Designing a nanobody against a Cyclobacterium regulator of nucleoside diphosphate kinase

How do you grip a surface where oily side chains sit among charged ones? Covering a hydrophobic patch releases water and generally helps, but covering a neighbouring charge takes away water that is costly to replace. That is the problem posed by our site on the regulator of nucleoside diphosphate kinase from Cyclobacterium. The structures and binding effects we will discuss are all computed rather than measured, and they may be mistaken.

Here is the target: MIPLIKTSDADAIFSTINELTPEEKTKEVRQLVSEIQHAKKVTDASMPRKVIQLNSYFEAKFEKNEQLIAMTLVLPKAADLEANRLSLFSPLGVALIGYKEGDRVEWPLPVGRRIIQILKVKNPETVPAS

And here is the starting nanobody: QGQLVESGGGLVQPGGSLRLSCADAGSFFDIFAMGWYRQAPGKERELVARITIDGSTNYADFVKGRFTISRDNAKSTLYLQMNSLKPEDTAMYYCAKLAFDYDSQEGAYWGQGTRVTVSA

Numbering runs sequentially along each chain and follows no antibody scheme. Each mutant is made from the running best, which at the outset is this nanobody.

We begin with G107->H in the binder's CDR3, where the glycine makes a backbone-to-backbone hydrogen bond with target L81. Judged against the running best, the mutant's predicted hold is looser. It has no reliable placement on the target, so we can only infer that histidine crowds this close approach, or that the loop needs glycine's flexibility.

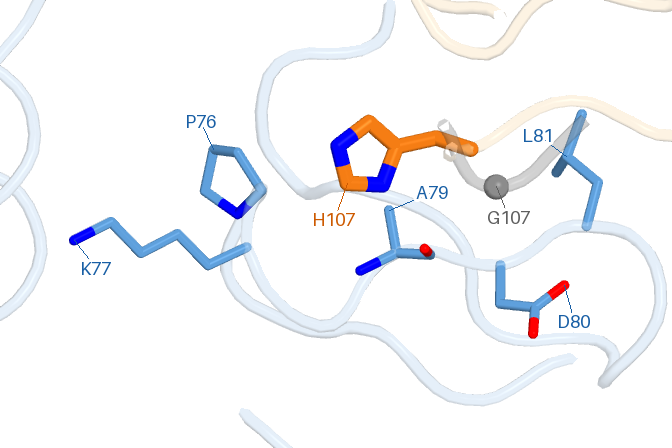
G107->H near target A79, D80 and L81, with the old residue in gray, the new one in orange and the target in blue. The close-ups each come from a single predicted structure, whose polar contacts are dashed; the description keeps to bonds found in a majority of the models.

Next comes F28->M/D101->Y. Binder F28, in CDR1, rests against target F62 and I69, while D101, in CDR3, sits near the similarly charged target E28. This mutant is predicted to bind less tightly than the running best. Its position on the target is uncertain, and we cannot tell whether the cost lies in removing one aromatic ring or adding the other.

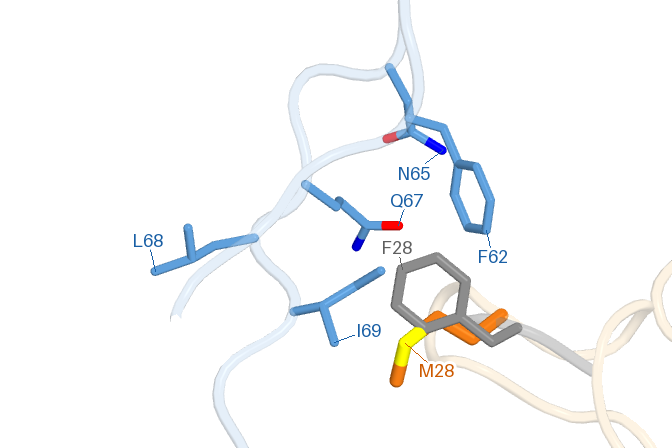
F28->M beside target F62, Q67 and I69.

F100->G/Y102->P changes the middle of CDR3, where F100 lies against target P76 and A79, and Y102 against target E23 and E24. Benchmarked against the running best, the mutant ranks lower for predicted binding. No dependable complex emerges. Losing both rings could remove useful surface, and glycine and proline could also reshape the loop.

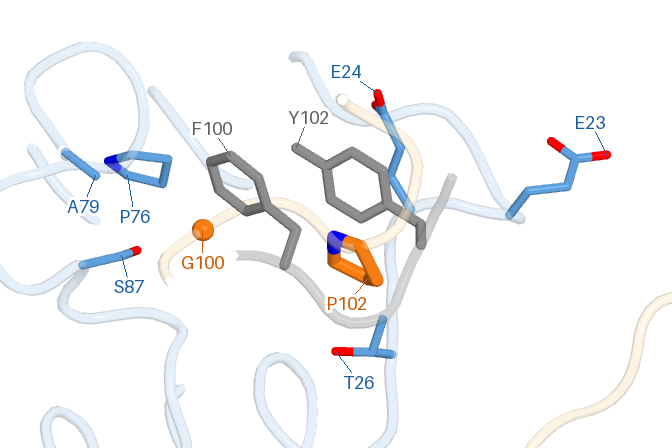
F100->G/Y102->P with target E23, E24, P76 and A79.

Now consider I53->W/A99->K/Y102->K. In CDR2, I53 touches target P91; in CDR3, A99 touches target L81, and Y102 meets target E23 and E24. The mutant is expected to bind less avidly than the running best. Lysine near glutamates sounds attractive, but the modelled arrangement is too uncertain to show any pairing or to single out a culprit.

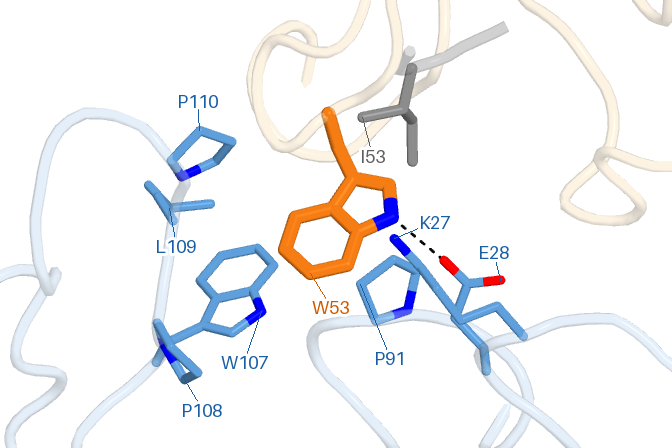
I53->W near target P91, W107 and P110.

With G107->L, we return to the glycine that bonds to the backbone of target L81. Through this substitution, predicted affinity falls below that of the running best. Again there are no trustworthy contacts to inspect. Since a polar and an oily side chain both lose here, I suspect that size or backbone geometry matters more than polarity.

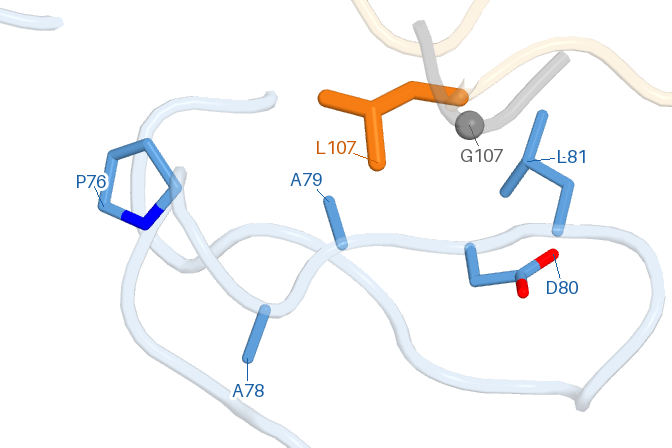
G107->L, laid onto the earlier design's pose, near target A79, D80 and L81.

Next door, A108->P replaces a binder alanine that only grazes target E82. This mutant would be expected to bind more weakly than the running best, which remains the starting nanobody. Its bound position is unresolved. With so little contact to lose, the likelier cause is proline's restriction of the CDR3 backbone.

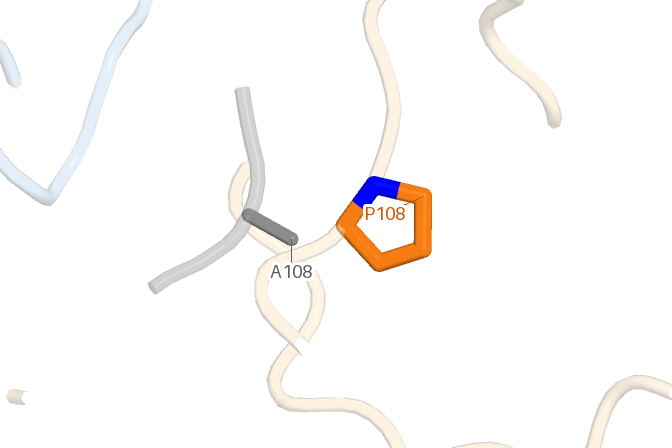
A108->P, with no target residue close enough to draw.

I53->Y/D101->N alters the isoleucine on target P91 and the aspartate near target E28. Judged against the running best, the modelled hold is firmer, and both substitutions go forward. Y53 keeps the P91 contact, and both new side chains hydrogen-bond to target E28. Binder F28 also gains contact with target K61, and binder F32 with target I69. Offering donors to a carboxylate plausibly helps, though we cannot divide the credit.

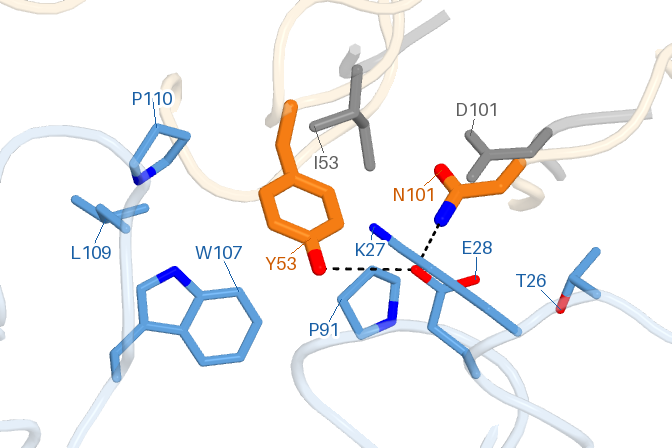
I53->Y/D101->N around target E28, P91 and W107.

Now take I31->L/G107->R/Y109->L. Binder I31, in CDR1, nestles among target F62, L92 and W107. G107 has its backbone bond to target L81, and Y109 leans on target L81 and E82. This mutant is predicted to bind far less tightly than the running best. It cannot be placed with confidence. The loss fits the earlier replacements of G107, but either leucine could contribute.

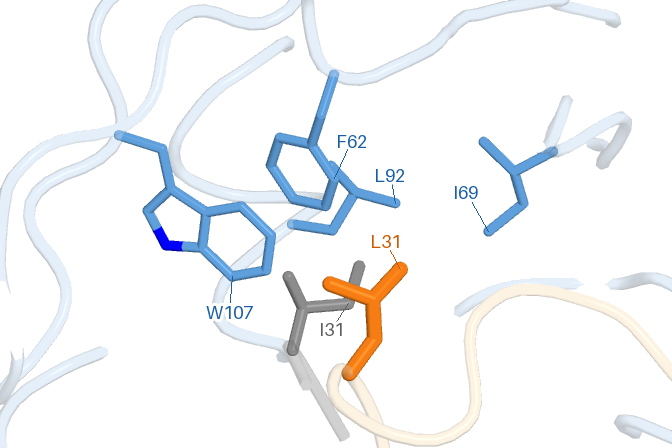
I31->L among target F62, I69, L92 and W107.

F28->I/S56->R/N101->D involves all three binding loops. F28 currently touches target A60, K61, F62 and I69, S56 in CDR2 has no lasting partner, and N101 hydrogen-bonds to target E28. Benchmarked against the running best, the mutant ranks higher for predicted binding and takes its place.

R56 forms a salt bridge with target E28 and lies against target K27, despite their shared positive charge. Binder I28 touches target F62, and D101 touches target P91. The hydrogen bonds from binder positions 53 and 101 to E28 disappear, while binder S27 gains a backbone hydrogen bond to target Q67. The salt bridge may outweigh the losses, but nothing isolates its effect.

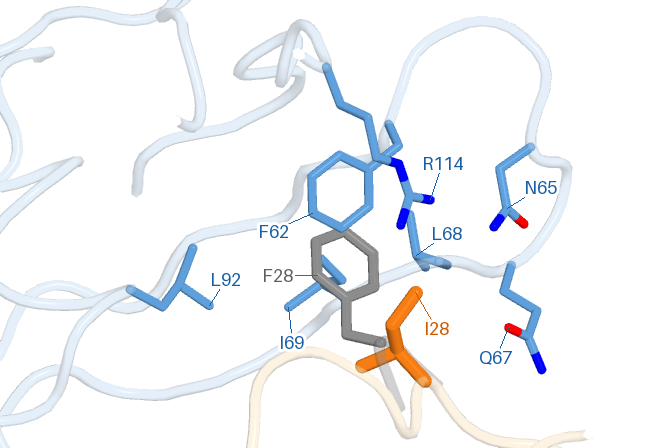
F28->I beside target F62, Q67 and I69.

D101->I replaces the restored aspartate, which touches target P91 and sits near the negative charge of target E28. The mutant is expected to bind less avidly than the running best. Isoleucine rests against E28, but binder S27 loses its hydrogen bond to target Q67, and binder D103 approaches another acid, target E24. Removing an apparent repulsion may thus disturb the fit elsewhere.

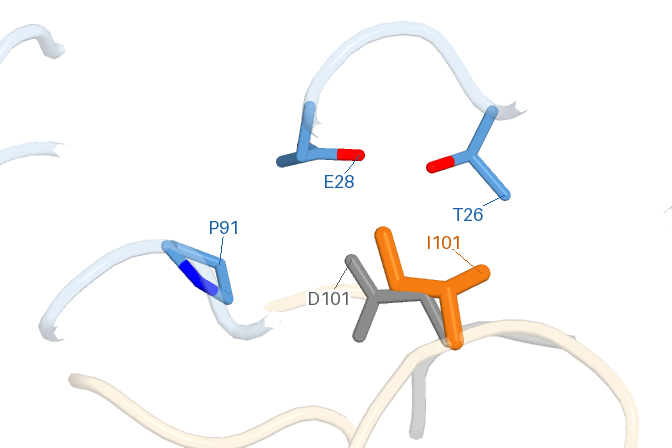
D101->I with target T26, E28 and P91.

D101->E lengthens that same aspartate, beside target E28 and P91, by one methylene. With this modification, computed affinity rises, and we have a new running best. E101 is still near a like charge, but now lies against E28 as well as P91. Its extra reach probably improves the packing while preserving a polar end, which isoleucine lacks.

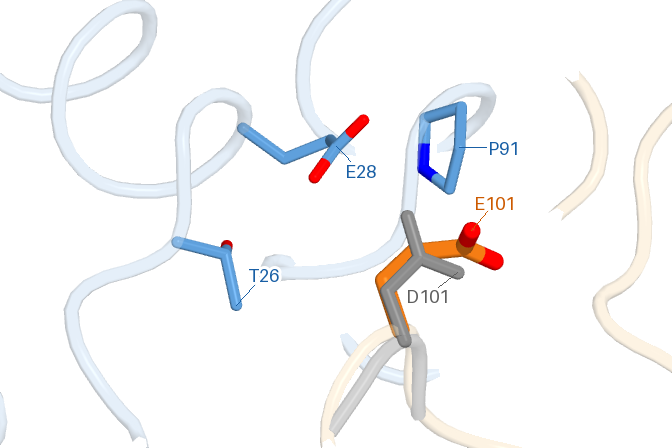
D101->E with target T26, E28 and P91.

Y53->F/F100->I changes two binder rings: Y53 sits on target P91 and W107, and F100 on target P76, A79 and S87. Compared with the running best, the mutant would be expected to bind more weakly. F53 keeps its neighbours and adds target L109, whereas I100 merely brushes P76. That points toward the loss of the broad ring at position 100, although the missing hydroxyl at 53 could also matter.

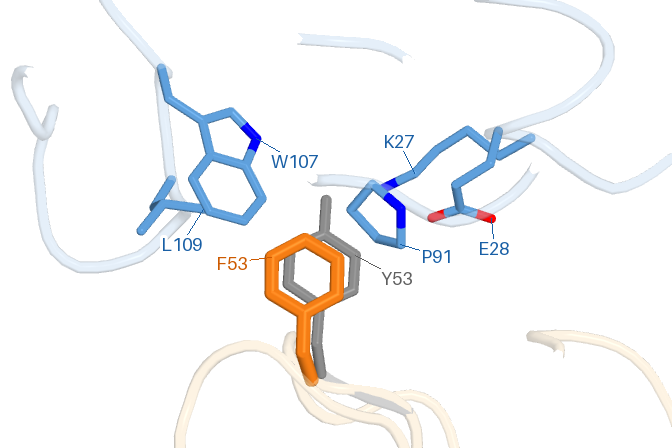
Y53->F near target P91, W107 and L109.

D103->R reverses the charge of a CDR3 aspartate lying near target E23. Judged against the running best, the predicted hold is looser. The arginine touches E23 without forming a salt bridge, and binder I31 loses contact with target L92. Opposite charges apparently offer little unless the geometry lets them pair.

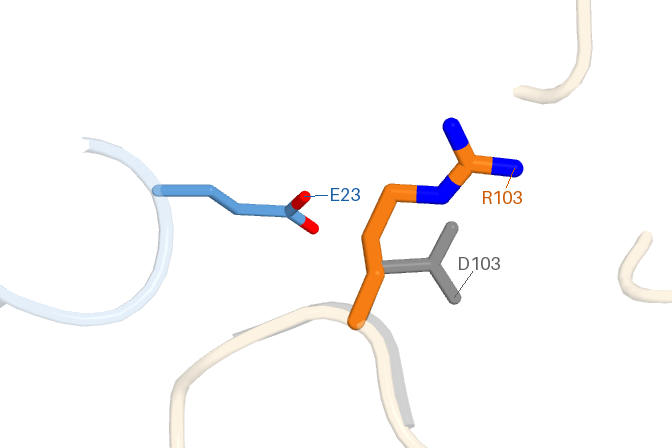
D103->R beside target E23.

Next is D30->F/A99->D/E101->N. Binder D30, in CDR1, forms a salt bridge with target R114, A99 touches target L81, and E101 meets target E28 and P91. This mutant is predicted to bind much less tightly than the running best. F30 lies against target F62 and R114, and D99 hydrogen-bonds to the backbone of target S87, but N101 has no stable partner and binder F100 leaves target A79. Placing a charge beside a leucine may be costly, as may giving up the glutamate's packing.

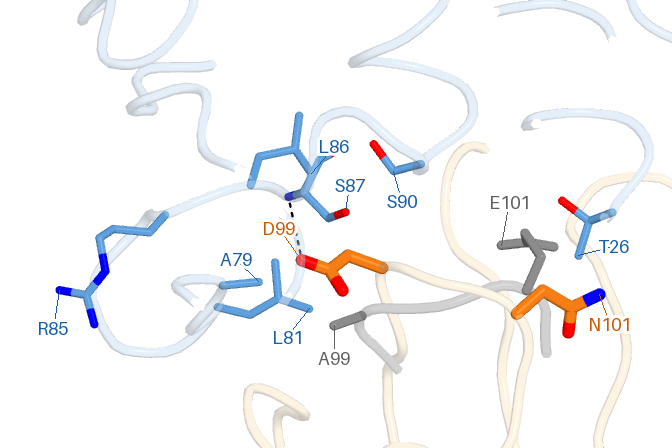
A99->D/E101->N near target L81, L86 and S87.

D30->F on its own replaces the aspartate that pairs with target R114. Benchmarked against the running best, the mutant ranks higher for computed binding, and we keep it. The ring contacts target F62 and R114, and that packing seems to be worth more than the salt bridge. It also suggests that the previous loss came from position 99, position 101 or both.

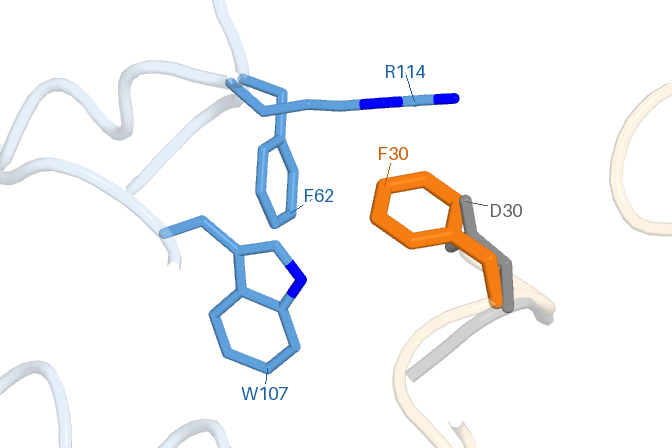
D30->F with target F62, W107 and R114.

In I28->L/F30->S/F100->L, the outgoing I28 now touches target Q67 and I69, F30 covers target F62 and R114, and F100 spans target P76, A79 and S87. The mutant is expected to bind less avidly than the running best. L28 retains the same partners, but S30 makes no persistent contact and L100 reaches only P76. The missing rings are the likeliest explanation, even though binder F32 picks up target M71 and L86.

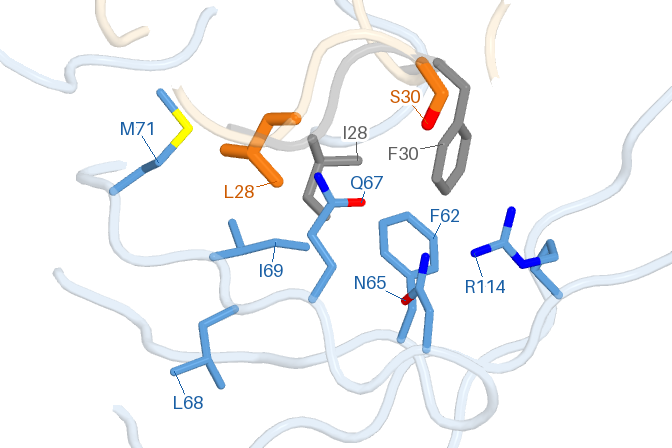
I28->L/F30->S near target F62, Q67, I69 and R114.

S27->T/F100->R/G107->P changes a CDR1 serine that skims target Q67, the ring on target P76, A79 and S87, and the glycine bonded to target L81. Through these substitutions, predicted affinity falls far below that of the running best. T27 still skims Q67, R100 keeps only P76, and P107 has no steady contact. Binder Q1 and A99 also stop packing against L81. Proline has a constrained backbone and no amide hydrogen, so it plausibly disrupts this region, though the arginine may share the blame.

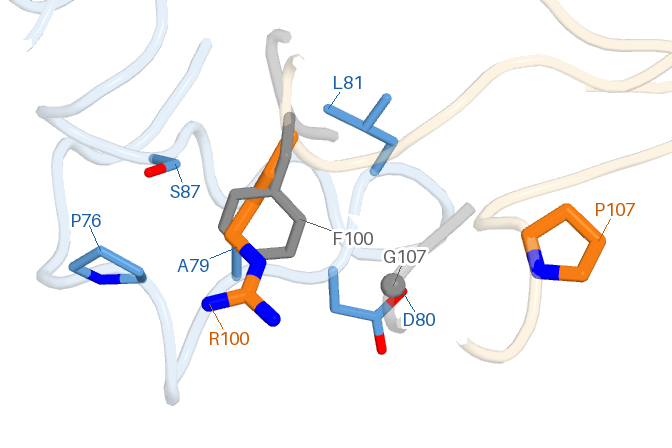
F100->R/G107->P with target P76, A79, L81 and S87.

The best design overall is therefore the one reached with D30->F alone. Relative to the start, it carries F28->I/D30->F/I53->Y/S56->R/D101->E, and it is predicted to bind far better, with a confidently modelled interface.

Here is its sequence: QGQLVESGGGLVQPGGSLRLSCADAGSIFFIFAMGWYRQAPGKERELVARITYDGRTNYADFVKGRFTISRDNAKSTLYLQMNSLKPEDTAMYYCAKLAFEYDSQEGAYWGQGTRVTVSA

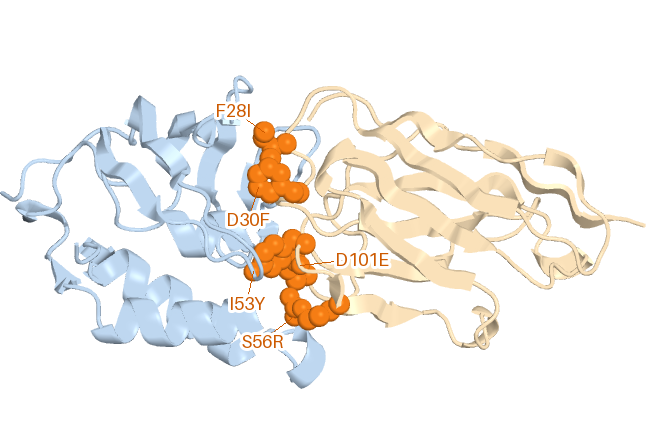
The whole final complex, with the target in pale blue, the binder in pale orange and the side chains that differ from the start as orange spheres.

So what does this target want? Around its F62, I69, L92 and W107, the predictions favor a hydrophobic CDR1, with isoleucines at binder positions 28 and 31 and a phenylalanine at 30 that also covers target R114. Of these, only the phenylalanine is tested on its own. Around target E28 and P91, they favor side chains that combine reach with a polar end. Binder Y53 and R56 each arrive alongside other substitutions, whereas glutamate at 101 is directly preferred to aspartate, and aspartate to isoleucine.

Along the target stretch from P76 to S87, the predictions favor keeping the binder's aromatic F100, small A99 and especially G107, with its backbone bond to target L81. Binder Y102 and Y109 supply further aromatic contacts, though neither is changed alone. The things to avoid appear to be bulk at 107, proline in this part of CDR3 and, less certainly, charge at 99 or the loss of the rings at 30 and 100. Nor do the predictions favor removing a binder acid merely because a target acid is nearby: at 101 and 103, the single substitutions that do so are both expected to weaken binding.